# Recognition of CheW by a helical minibinder

The target was the purine-binding chemotaxis protein CheW from Gemmatimonadota. CheW proteins couple bacterial chemoreceptors to the kinase CheA.

Target sequence: MSGGEDLQLVVFRVGDQDFALEISQVERILRYEAPVGLPNSPDFLEGFMAHADGMVPVVDLRRRMALDATVDDDTRTMIVEAAEQRIGVVVDRVLEVIRVDVAAIVAPPPLVRGLAAAYIAGMVTYDDTAIVILNAGKFFTTSEQVLLAEVGADE

The site consisted mostly of strands, with some loop and helix, and mixed aliphatic side chains with charges of both signs. The binder was a helical protein of 64 residues.

Starting binder: RRHRRRIRRIRREIFAAMMEFYEEHRPSLAEFERKQRELVRRAGVRDLRELGWNARQLYRLLPQ

Here is the predicted structure of the unmutated complex.
């Protein structure tokens, strides 16, 4: 079976743009719950939330892209596995799961909605819609990763 | 082009209905799989693989 040349993508919306993560990087899709703030939390974090037996840092992609972050019944938090870390990622809505041919994935433009190319794994056109595929391992910059480690050490 | 938009709409509608079904009923996996087959049949989709995912894959992503 040469299905290894296909990817399954969880497609979600932030603002007016569709994004995706490979399904293997998504652990859970949850209804939004307001994260709990901790003292000295970095500004890029919304806070932490309980998941399984631990606390997961939560970022809001809408805020990271300087968009309206109003919460409604469609708002979802995806638990994303990146390297050895779980991260809660808030999005406007999870739309579908699709299967695409790896050969159809093209290099992204250098900048999409304020996200630098380092955060973007590629782009695909699916049914006349551009979908930006994100790199789960790059949701935090190196400096942000350092700040996350410091929050955990202080607690 | 109208056909593509119809198929995309159907795919998204089935996905949304499965999410709503889970949230309202918290079904077993077997019940979830039966629901997907029912929705696919009603929408006139010939093969579950046209969705690009199956009920077990989505079930894994939902709160347990």
């Amino acid at each position: 079976m040469s299905g290894g040349e296909d990817l399954q993508l969880v497609v979600f919306r932030v603002g007016d743009q569709d994004f995706a993560l490979e399904i293997s990087q998504v652990e859970r899709i949850l209804r939004y719950e307001a994260p709990v703030g901790l003292p000295n939390s970095p500004d890029f974090l919304e806070g932490f939330m309980a998941h399984a037996d631990g606390m997961v840092p939560v970022v809001d992609l809408r805020r990271r892209m300087a968009l309206d972050a109003t919460v409604d019944d469609d708002t979802r938090t995806m638990i994303v596995e990146a390297a050895e870390q779980r991260i809660g990622v808030v999005v406007d809505r999870v739309l579908e799961v699709i299967r695409v041919d790896v050969a159809a994935i093209v290099a992204p433009p250098p900048l999409v909605r304020g996200l630098a190319a380092a955060y973007i794994a590629g782009m695909v056109t699916y049914d006349d819609t551009a979908i930006v595929i994100l790199n789960a391992g790059k949701f935090f910059t190196t400096s942000e990763q350092v700040l996350l480690a410091e929050v955990g050490a202080d607690e | 082009r109208r056909h593509r938009r119809r198929i995309r709409r159907i795919r998204r509608e089935i996905f949304a209905a499965m999410m709503e079904f889970y949230e309202e009923h918290r079904p077993s996996l077997a019940e979830f799989e039966r629901k997907q087959r029912e929705l696919v049949r009603r929408a006139g989709v010939r093969d579950l693989r046209e969705l690009g995912w199956n009920a077990r894959q989505l079930y894994r992503l939902l709160p347990q």

Nothing here was measured: the structures were computed, and every judgment about binding was drawn from them.

In the starting model, the binder's first helix ran from the target's Tyr126, Asp127 and Thr129, across the strand bearing Val94, Leu95 and Glu96, to Arg31 and Arg76. A binder loop and the third helix met the target's Gln8, Val97 and the stretch from Ile23 to Ile29. Each candidate was made from the parent sequence, meaning the best design up to that point, and compared with it.

## The second helix and the chain ends

The first candidate, R42E, left predicted affinity about where it was. Binder position 42, in the second helix, had no lasting contact with the target as either arginine or glutamate, which probably explains why reversing its charge mattered so little. A hydrogen bond appeared between the backbone of binder Leu62 and target Arg28, but the swap was not kept.

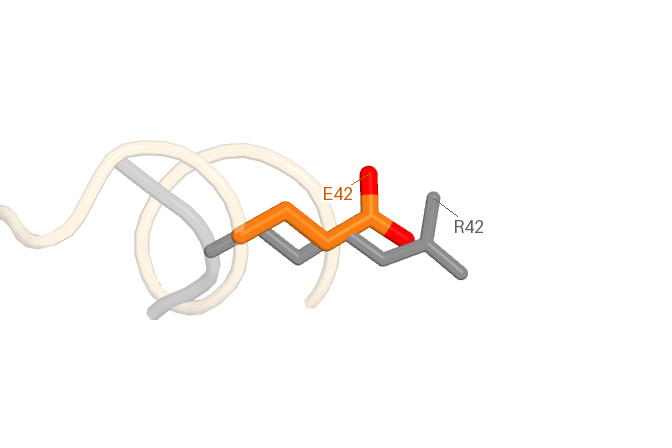
The R42E swap, with no target residue near enough to draw; close-ups show the old side chain in gray, the new one in orange and target residues in blue. Here and below, any dashes link polar atoms that lie close in one sampled model; the description keeps to bonds found in a majority of the models.

P63R came out ahead in the prediction and became the parent sequence. In the binder's C-terminal loop, Pro63 had rested against target Leu30. Arg63 gave up that contact and formed a hydrogen bond through its backbone to target Arg28, while binder Met19 settled against target Arg76. Proline restricts the main chain and lacks an amide hydrogen, so replacing it may have freed the backbone to bond. The gain came even though binder Arg60 and Arg63 both lay near the like charge of target Arg28.

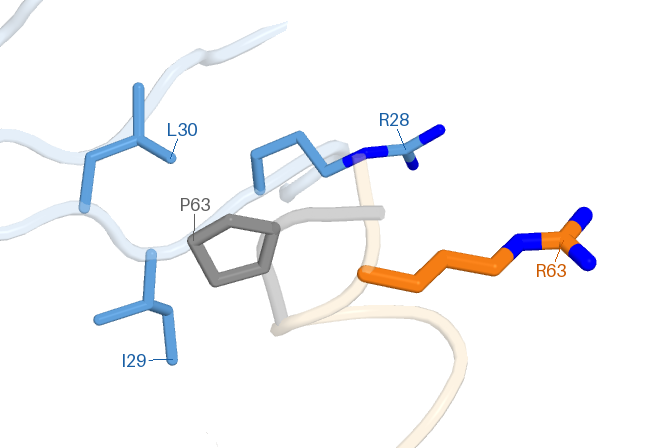
P63R beside target Arg28, Ile29 and Leu30.

With R4K, computed binding held steady, and the parent sequence was retained. Near the start of the binder's first helix, arginine and lysine alike only grazed target Asp127, so both the charge and the marginal contact were preserved.

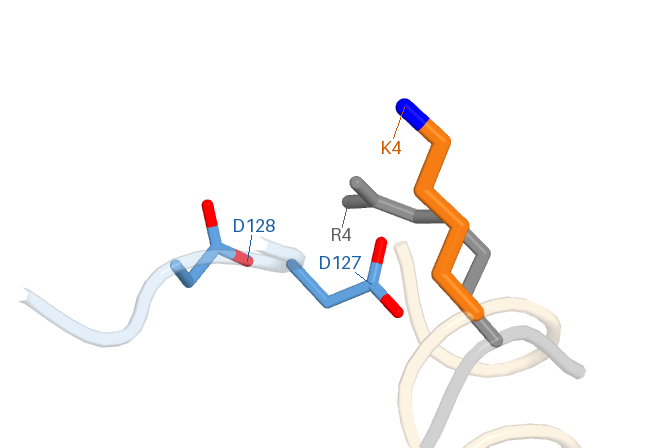
R4K with target Asp127 and Asp128.

## The faces of the first and third helices

Predicted affinity rose with I7M/R60N, and both swaps were carried forward. Binder position 7 made no persistent target contact before or after. In the third helix, Arg60 had hydrogen-bonded to the backbone of target Val26 and placed its charge near target Arg28. Asn60 lost both features but kept the bond from its own backbone to Arg28. Relief of repulsion is a plausible explanation, although neither swap was tested alone and the credit cannot be assigned.

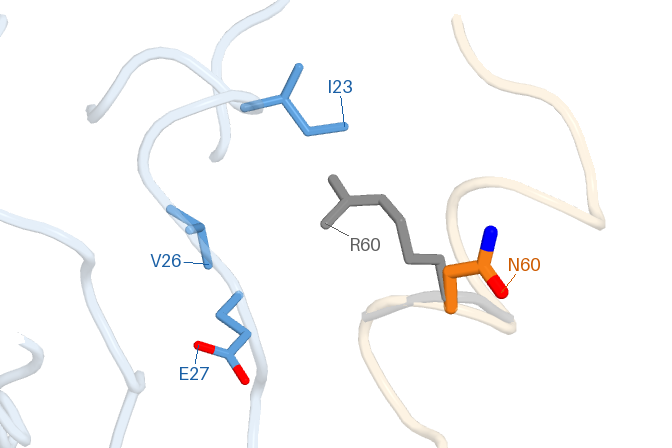
R60N near target Ile23, Val26 and Glu27.

R4N/R12D came out far behind in the prediction and was discarded. In this parent sequence, binder Arg4 formed a salt bridge with target Asp127, which Asn4 reduced to simple packing. Binder Arg12, though close to target Arg13, had formed salt bridges with target Asp18 and Glu96 and lain against Leu95 and Glu96; Asp12 merely brushed Leu95. Binder Arg8 also lost a hydrogen bond to the backbone of target Tyr126, and binder Met19 left target Arg76. Placing a carboxylate beside two acidic residues was probably costly, but the swap at position 4 may have contributed.

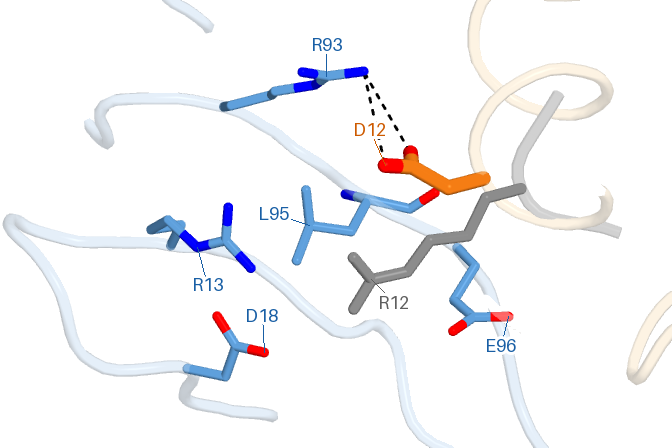
R12D among target Arg13, Asp18, Arg93, Leu95 and Glu96.

Computed binding went down sharply with F15R, which was rejected. Phe15, in the binder's first helix, had covered the target strand from Val94 through Val97. With arginine there, the binder could not be placed reliably, so no new contacts could be described. Exchanging a flat, nonpolar ring for a flexible, charged group presumably spoiled the fit against the strand.

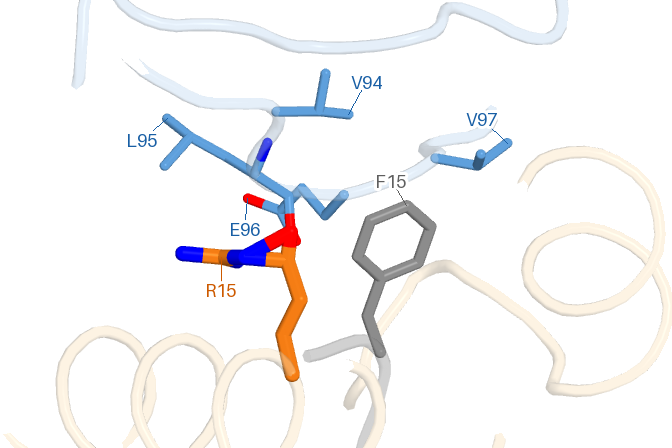
F15R with target Val94, Leu95, Glu96 and Val97.

The R8K candidate was expected to be a stronger binder, and it took over as the parent sequence. Arg8, in the binder's first helix, had touched target Glu96, Tyr126 and Asp127, with a salt bridge to Glu96 and hydrogen bonds to Thr129 and the Tyr126 backbone. Lys8 kept only the bond to Thr129. One helical turn away, however, binder Arg11 gained a salt bridge to Glu96 and traded its hydrogen bond with Tyr126 for packing against it. The smaller lysine may have let its neighbor take a better position, a reminder to look beyond the contacts of the swapped residue.

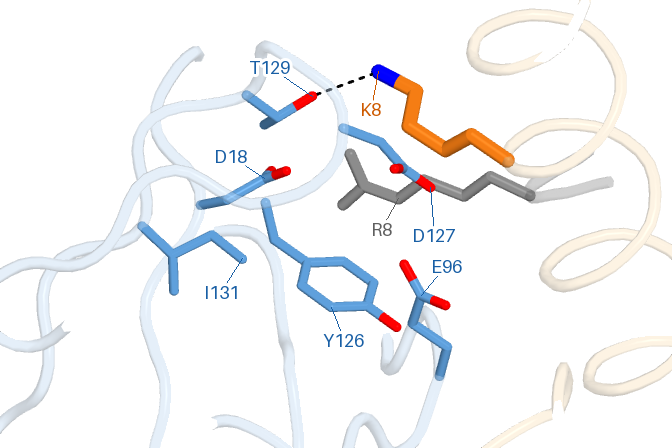
R8K with target Asp18, Glu96, Tyr126, Asp127, Thr129 and Ile131.

## The surfaces around target Ile29 and Val97

L62K caused a large fall in predicted affinity and was not adopted. Leu62, at the end of the binder's third helix, had only skimmed target Ile29. Lys62 hydrogen-bonded to the Ile29 backbone but brought a positive charge close to target Arg76. Binder Lys8 gained contact with target Asp127, whereas binder Phe15, Met19 and Leu61 parted from target Val97, Arg76 and Ile23, respectively. Repulsion may have disturbed the surrounding packing by more than a new hydrogen bond could repay.

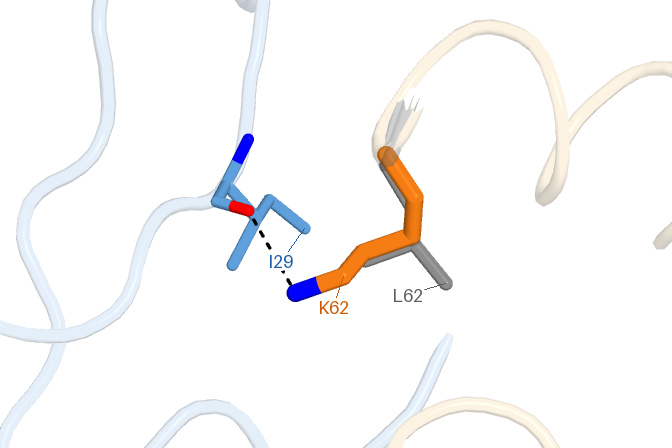
L62K next to target Ile29.

The double swap N60D/L62Y was expected to give a much weaker binder, so the parent sequence stood. Binder Asn60, by now only in glancing contact with target Glu27 and Arg28, gave way to an aspartate whose backbone bonded to Arg28. Binder Tyr62 lay more fully against target Ile29 than leucine had, and binder Lys8 reached target Asp127. These apparent gains did not explain the result. An acid near Glu27 or a bulky ring at position 62 could have been responsible, but the two were not separated.

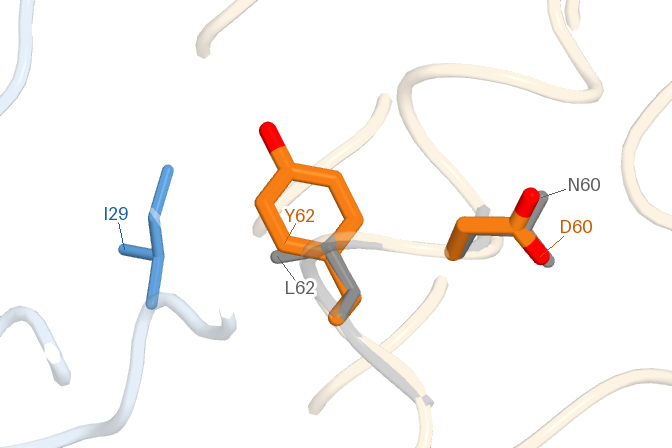
N60D/L62Y with target Ile29.

W53Y came out level in the prediction and was not carried forward. In the loop before the binder's third helix, tyrosine leaned on target Val97 just as tryptophan had. A smaller aromatic side chain seemed sufficient for that contact.

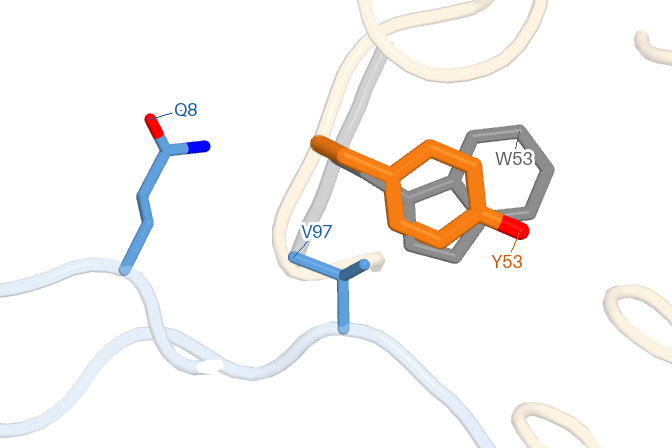
W53Y beside target Gln8 and Val97.

Predicted affinity fell steeply with F15Q, and phenylalanine stayed. Binder Gln15 still touched target Glu96 and added a hydrogen bond to the backbone of Val97, but the packing against Val94, Leu95 and Val97 was gone. Binder Met19 also lost target Arg76. A polar bond was apparently a poor substitute for the ring's broad coverage of the strand.

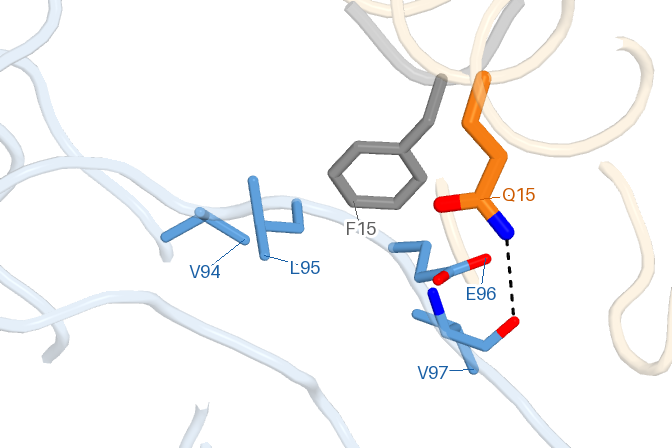
F15Q against the target strand from Val94 to Val97.

L62M made no appreciable difference to computed binding, and leucine was retained. Binder Met62 lightly touched target Arg28 and Ile29, and binder Arg63 no longer sat close to the charge of Arg28. Set beside the lysine result, this suggested that a flexible, nonpolar side chain suited position 62, and that even a lightly engaged position could be sensitive to charge.

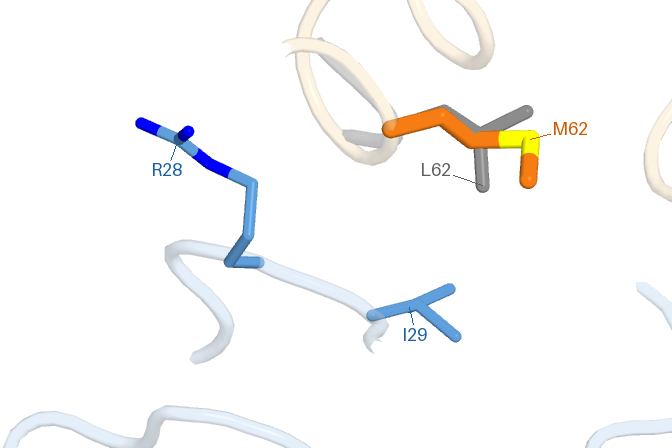
L62M with target Arg28 and Ile29.

The F15Y candidate finished far behind the parent sequence in the prediction and was dropped. Binder Tyr15 still lay on target Val94, Leu95 and Glu96 but no longer on Val97, while binder Lys8 picked up target Asp127. Tyrosine differs from phenylalanine only by a hydroxyl, which needs room and is costly to bury without a partner. Either factor could have mattered, since the contact changes looked modest for so large an effect. Like arginine and glutamine, tyrosine added polarity where the site seemed to prefer none.

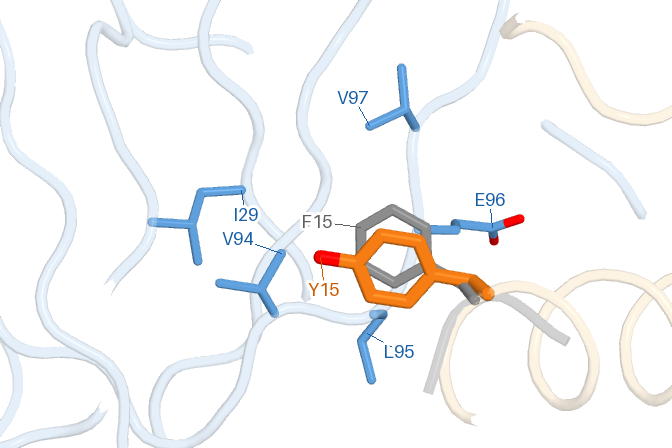
F15Y with target Ile29 and Val94 through Val97.

## Polar and charged borders of the site

Computed binding went down with R12K, which was set aside. Binder Lys12 remained near the like charge of target Arg13 and still touched Glu96, but it lost arginine's salt bridges to Asp18 and Glu96 and its packing against Leu95. A new hydrogen bond from binder Lys8 to the backbone of target Asp127 did not make up the difference. Positive charge alone was evidently not enough at position 12.

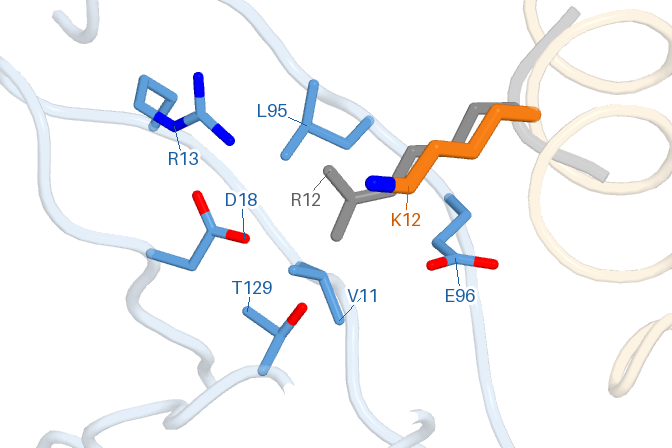
R12K among target Val11, Arg13, Asp18, Leu95, Glu96 and Thr129.

With R12Q, predicted affinity was essentially unchanged, and the parent sequence kept its arginine. Binder Gln12 formed no salt bridges, but it preserved the packing against target Leu95 and Glu96, hydrogen-bonded to Glu96 and carried no charge to repel Arg13. Binder Met19 lost contact with target Arg76 at no evident net cost. Arginine and glutamine thus shared two features that lysine and aspartate lacked: real contact with Leu95 and a polar bond to Glu96. That combination may have counted for more than a positive charge.

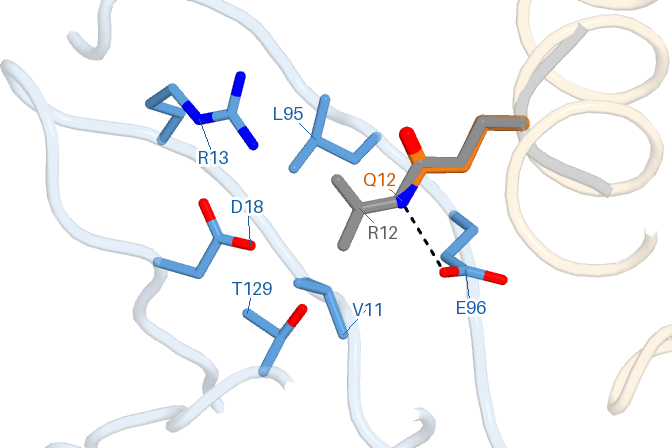
R12Q with target Val11, Arg13, Asp18, Leu95, Glu96 and Thr129.

Q57H was expected to make a weaker binder and was not kept. Gln57, in the binder's third helix, had hydrogen-bonded to target Gln8, whereas His57 rested against target Ile23 instead. Two glutamine amides can offer each other both a donor and an acceptor, and that pairing appeared to be worth more than the ring's new contact.

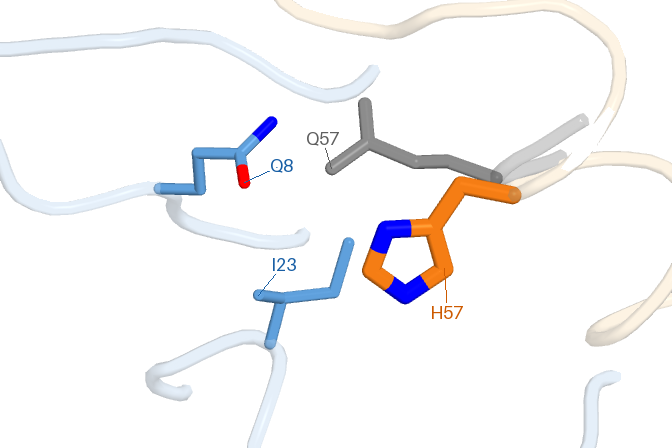
Q57H with target Gln8 and Ile23.

M19R came out behind in the prediction, leaving the parent sequence in place. Met19, in the binder's first helix, had offered an uncharged surface to target Arg76. Arg19 maintained the contact but set two positive charges side by side. Binder Phe15 also slipped off target Val97, while binder Lys8 gained target Asp127. As with L62K, repulsion from Arg76 was a likely cause.

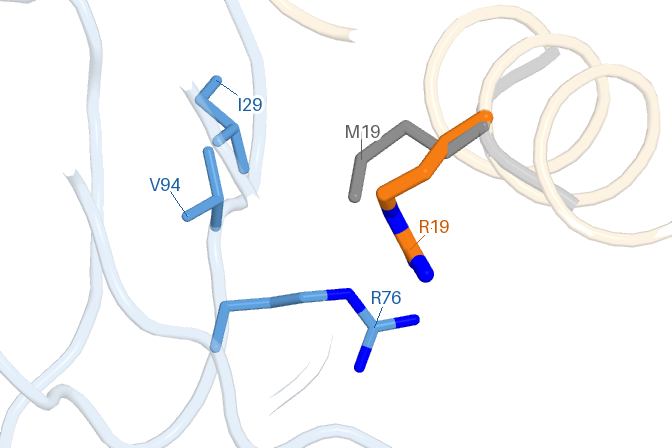
M19R near target Ile29, Arg76 and Val94.

Predicted affinity fell a long way with G52W, and the swap was rejected. Gly52, in the loop before the binder's third helix, had bonded through its backbone to target Gln8. Trp52 kept that bond and added packing against target Ile98, Arg99 and Tyr126, but the contacts of the first helix were rearranged. Binder Lys8 gained contact with target Tyr126 and Asp127, and binder Arg11 hydrogen-bonded to Tyr126 but lost its salt bridge to target Glu96. Binder Arg4 lost both its contact with target Asp127 and its salt bridge with Asp128. The large ring may have displaced these charge pairs, or the loop may have needed glycine's backbone freedom.

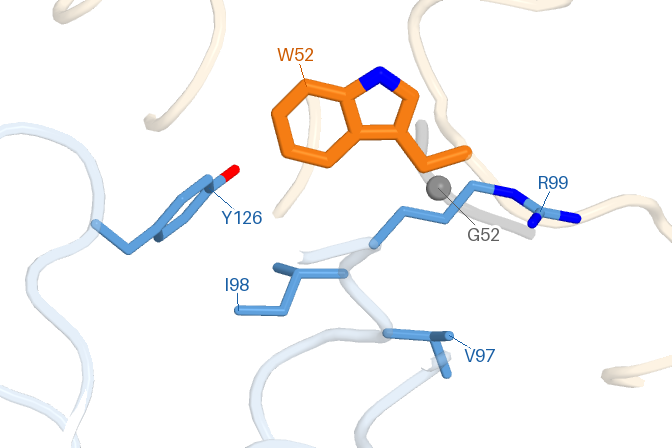
G52W with target Val97, Ile98, Arg99 and Tyr126.

## The interface as a whole

The best design was the candidate produced by R8K, which carried I7M/R8K/R60N/P63R relative to the start. It came out far ahead of the starting binder in the prediction, and its interface was modelled with confidence.

Final binder: RRHRRRMKRIRREIFAAMMEFYEEHRPSLAEFERKQRELVRRAGVRDLRELGWNARQLYNLLRQ

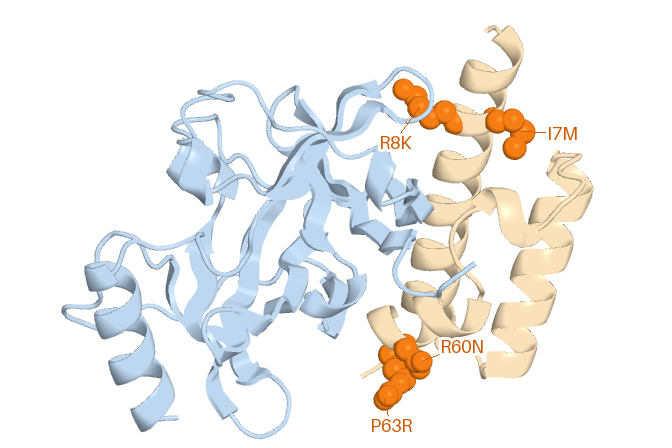
The final complex, with the target in pale blue, the binder in pale orange and the side chains that differ from the start as orange spheres.

At the center of the site, the predictions favored phenylalanine at binder position 15, spanning target Val94 through Val97; every replacement tried, even tyrosine, sharply lowered computed binding. Position 12 did best with arginine or glutamine, lying against target Leu95 and bonding to Glu96. Either tryptophan or tyrosine served at position 53 against target Val97, while binder Gly52 and Gln57, both bonded to target Gln8, were preferred to the ring-bearing alternatives tried. Binder Leu61 packed against target Ile23, Val26 and Ile29 and paired its backbone with that of Ile29, although it was never varied.

Around this center, the favored charges largely followed the target's surface. Binder Arg4 and Arg11 met the acidic region formed by target Glu96, Asp127 and Asp128, with lysine preferred to arginine at binder position 8. On the basic side, binder Glu23, also never varied, paired with target Arg31 and Arg76. There the predictions favored methionine at binder position 19, leucine or methionine at 62, and arginine over proline at 63, where the backbone bonded to target Arg28. Neutral Asn60 was supported only together with Met7.

The predictions argued against polarity at binder position 15, great bulk at 52, lysine and probably an acid at 12, and positive charge next to target Arg76. They also gave no reward for added contacts when established packing or salt bridges were disrupted elsewhere, as with L62K and G52W.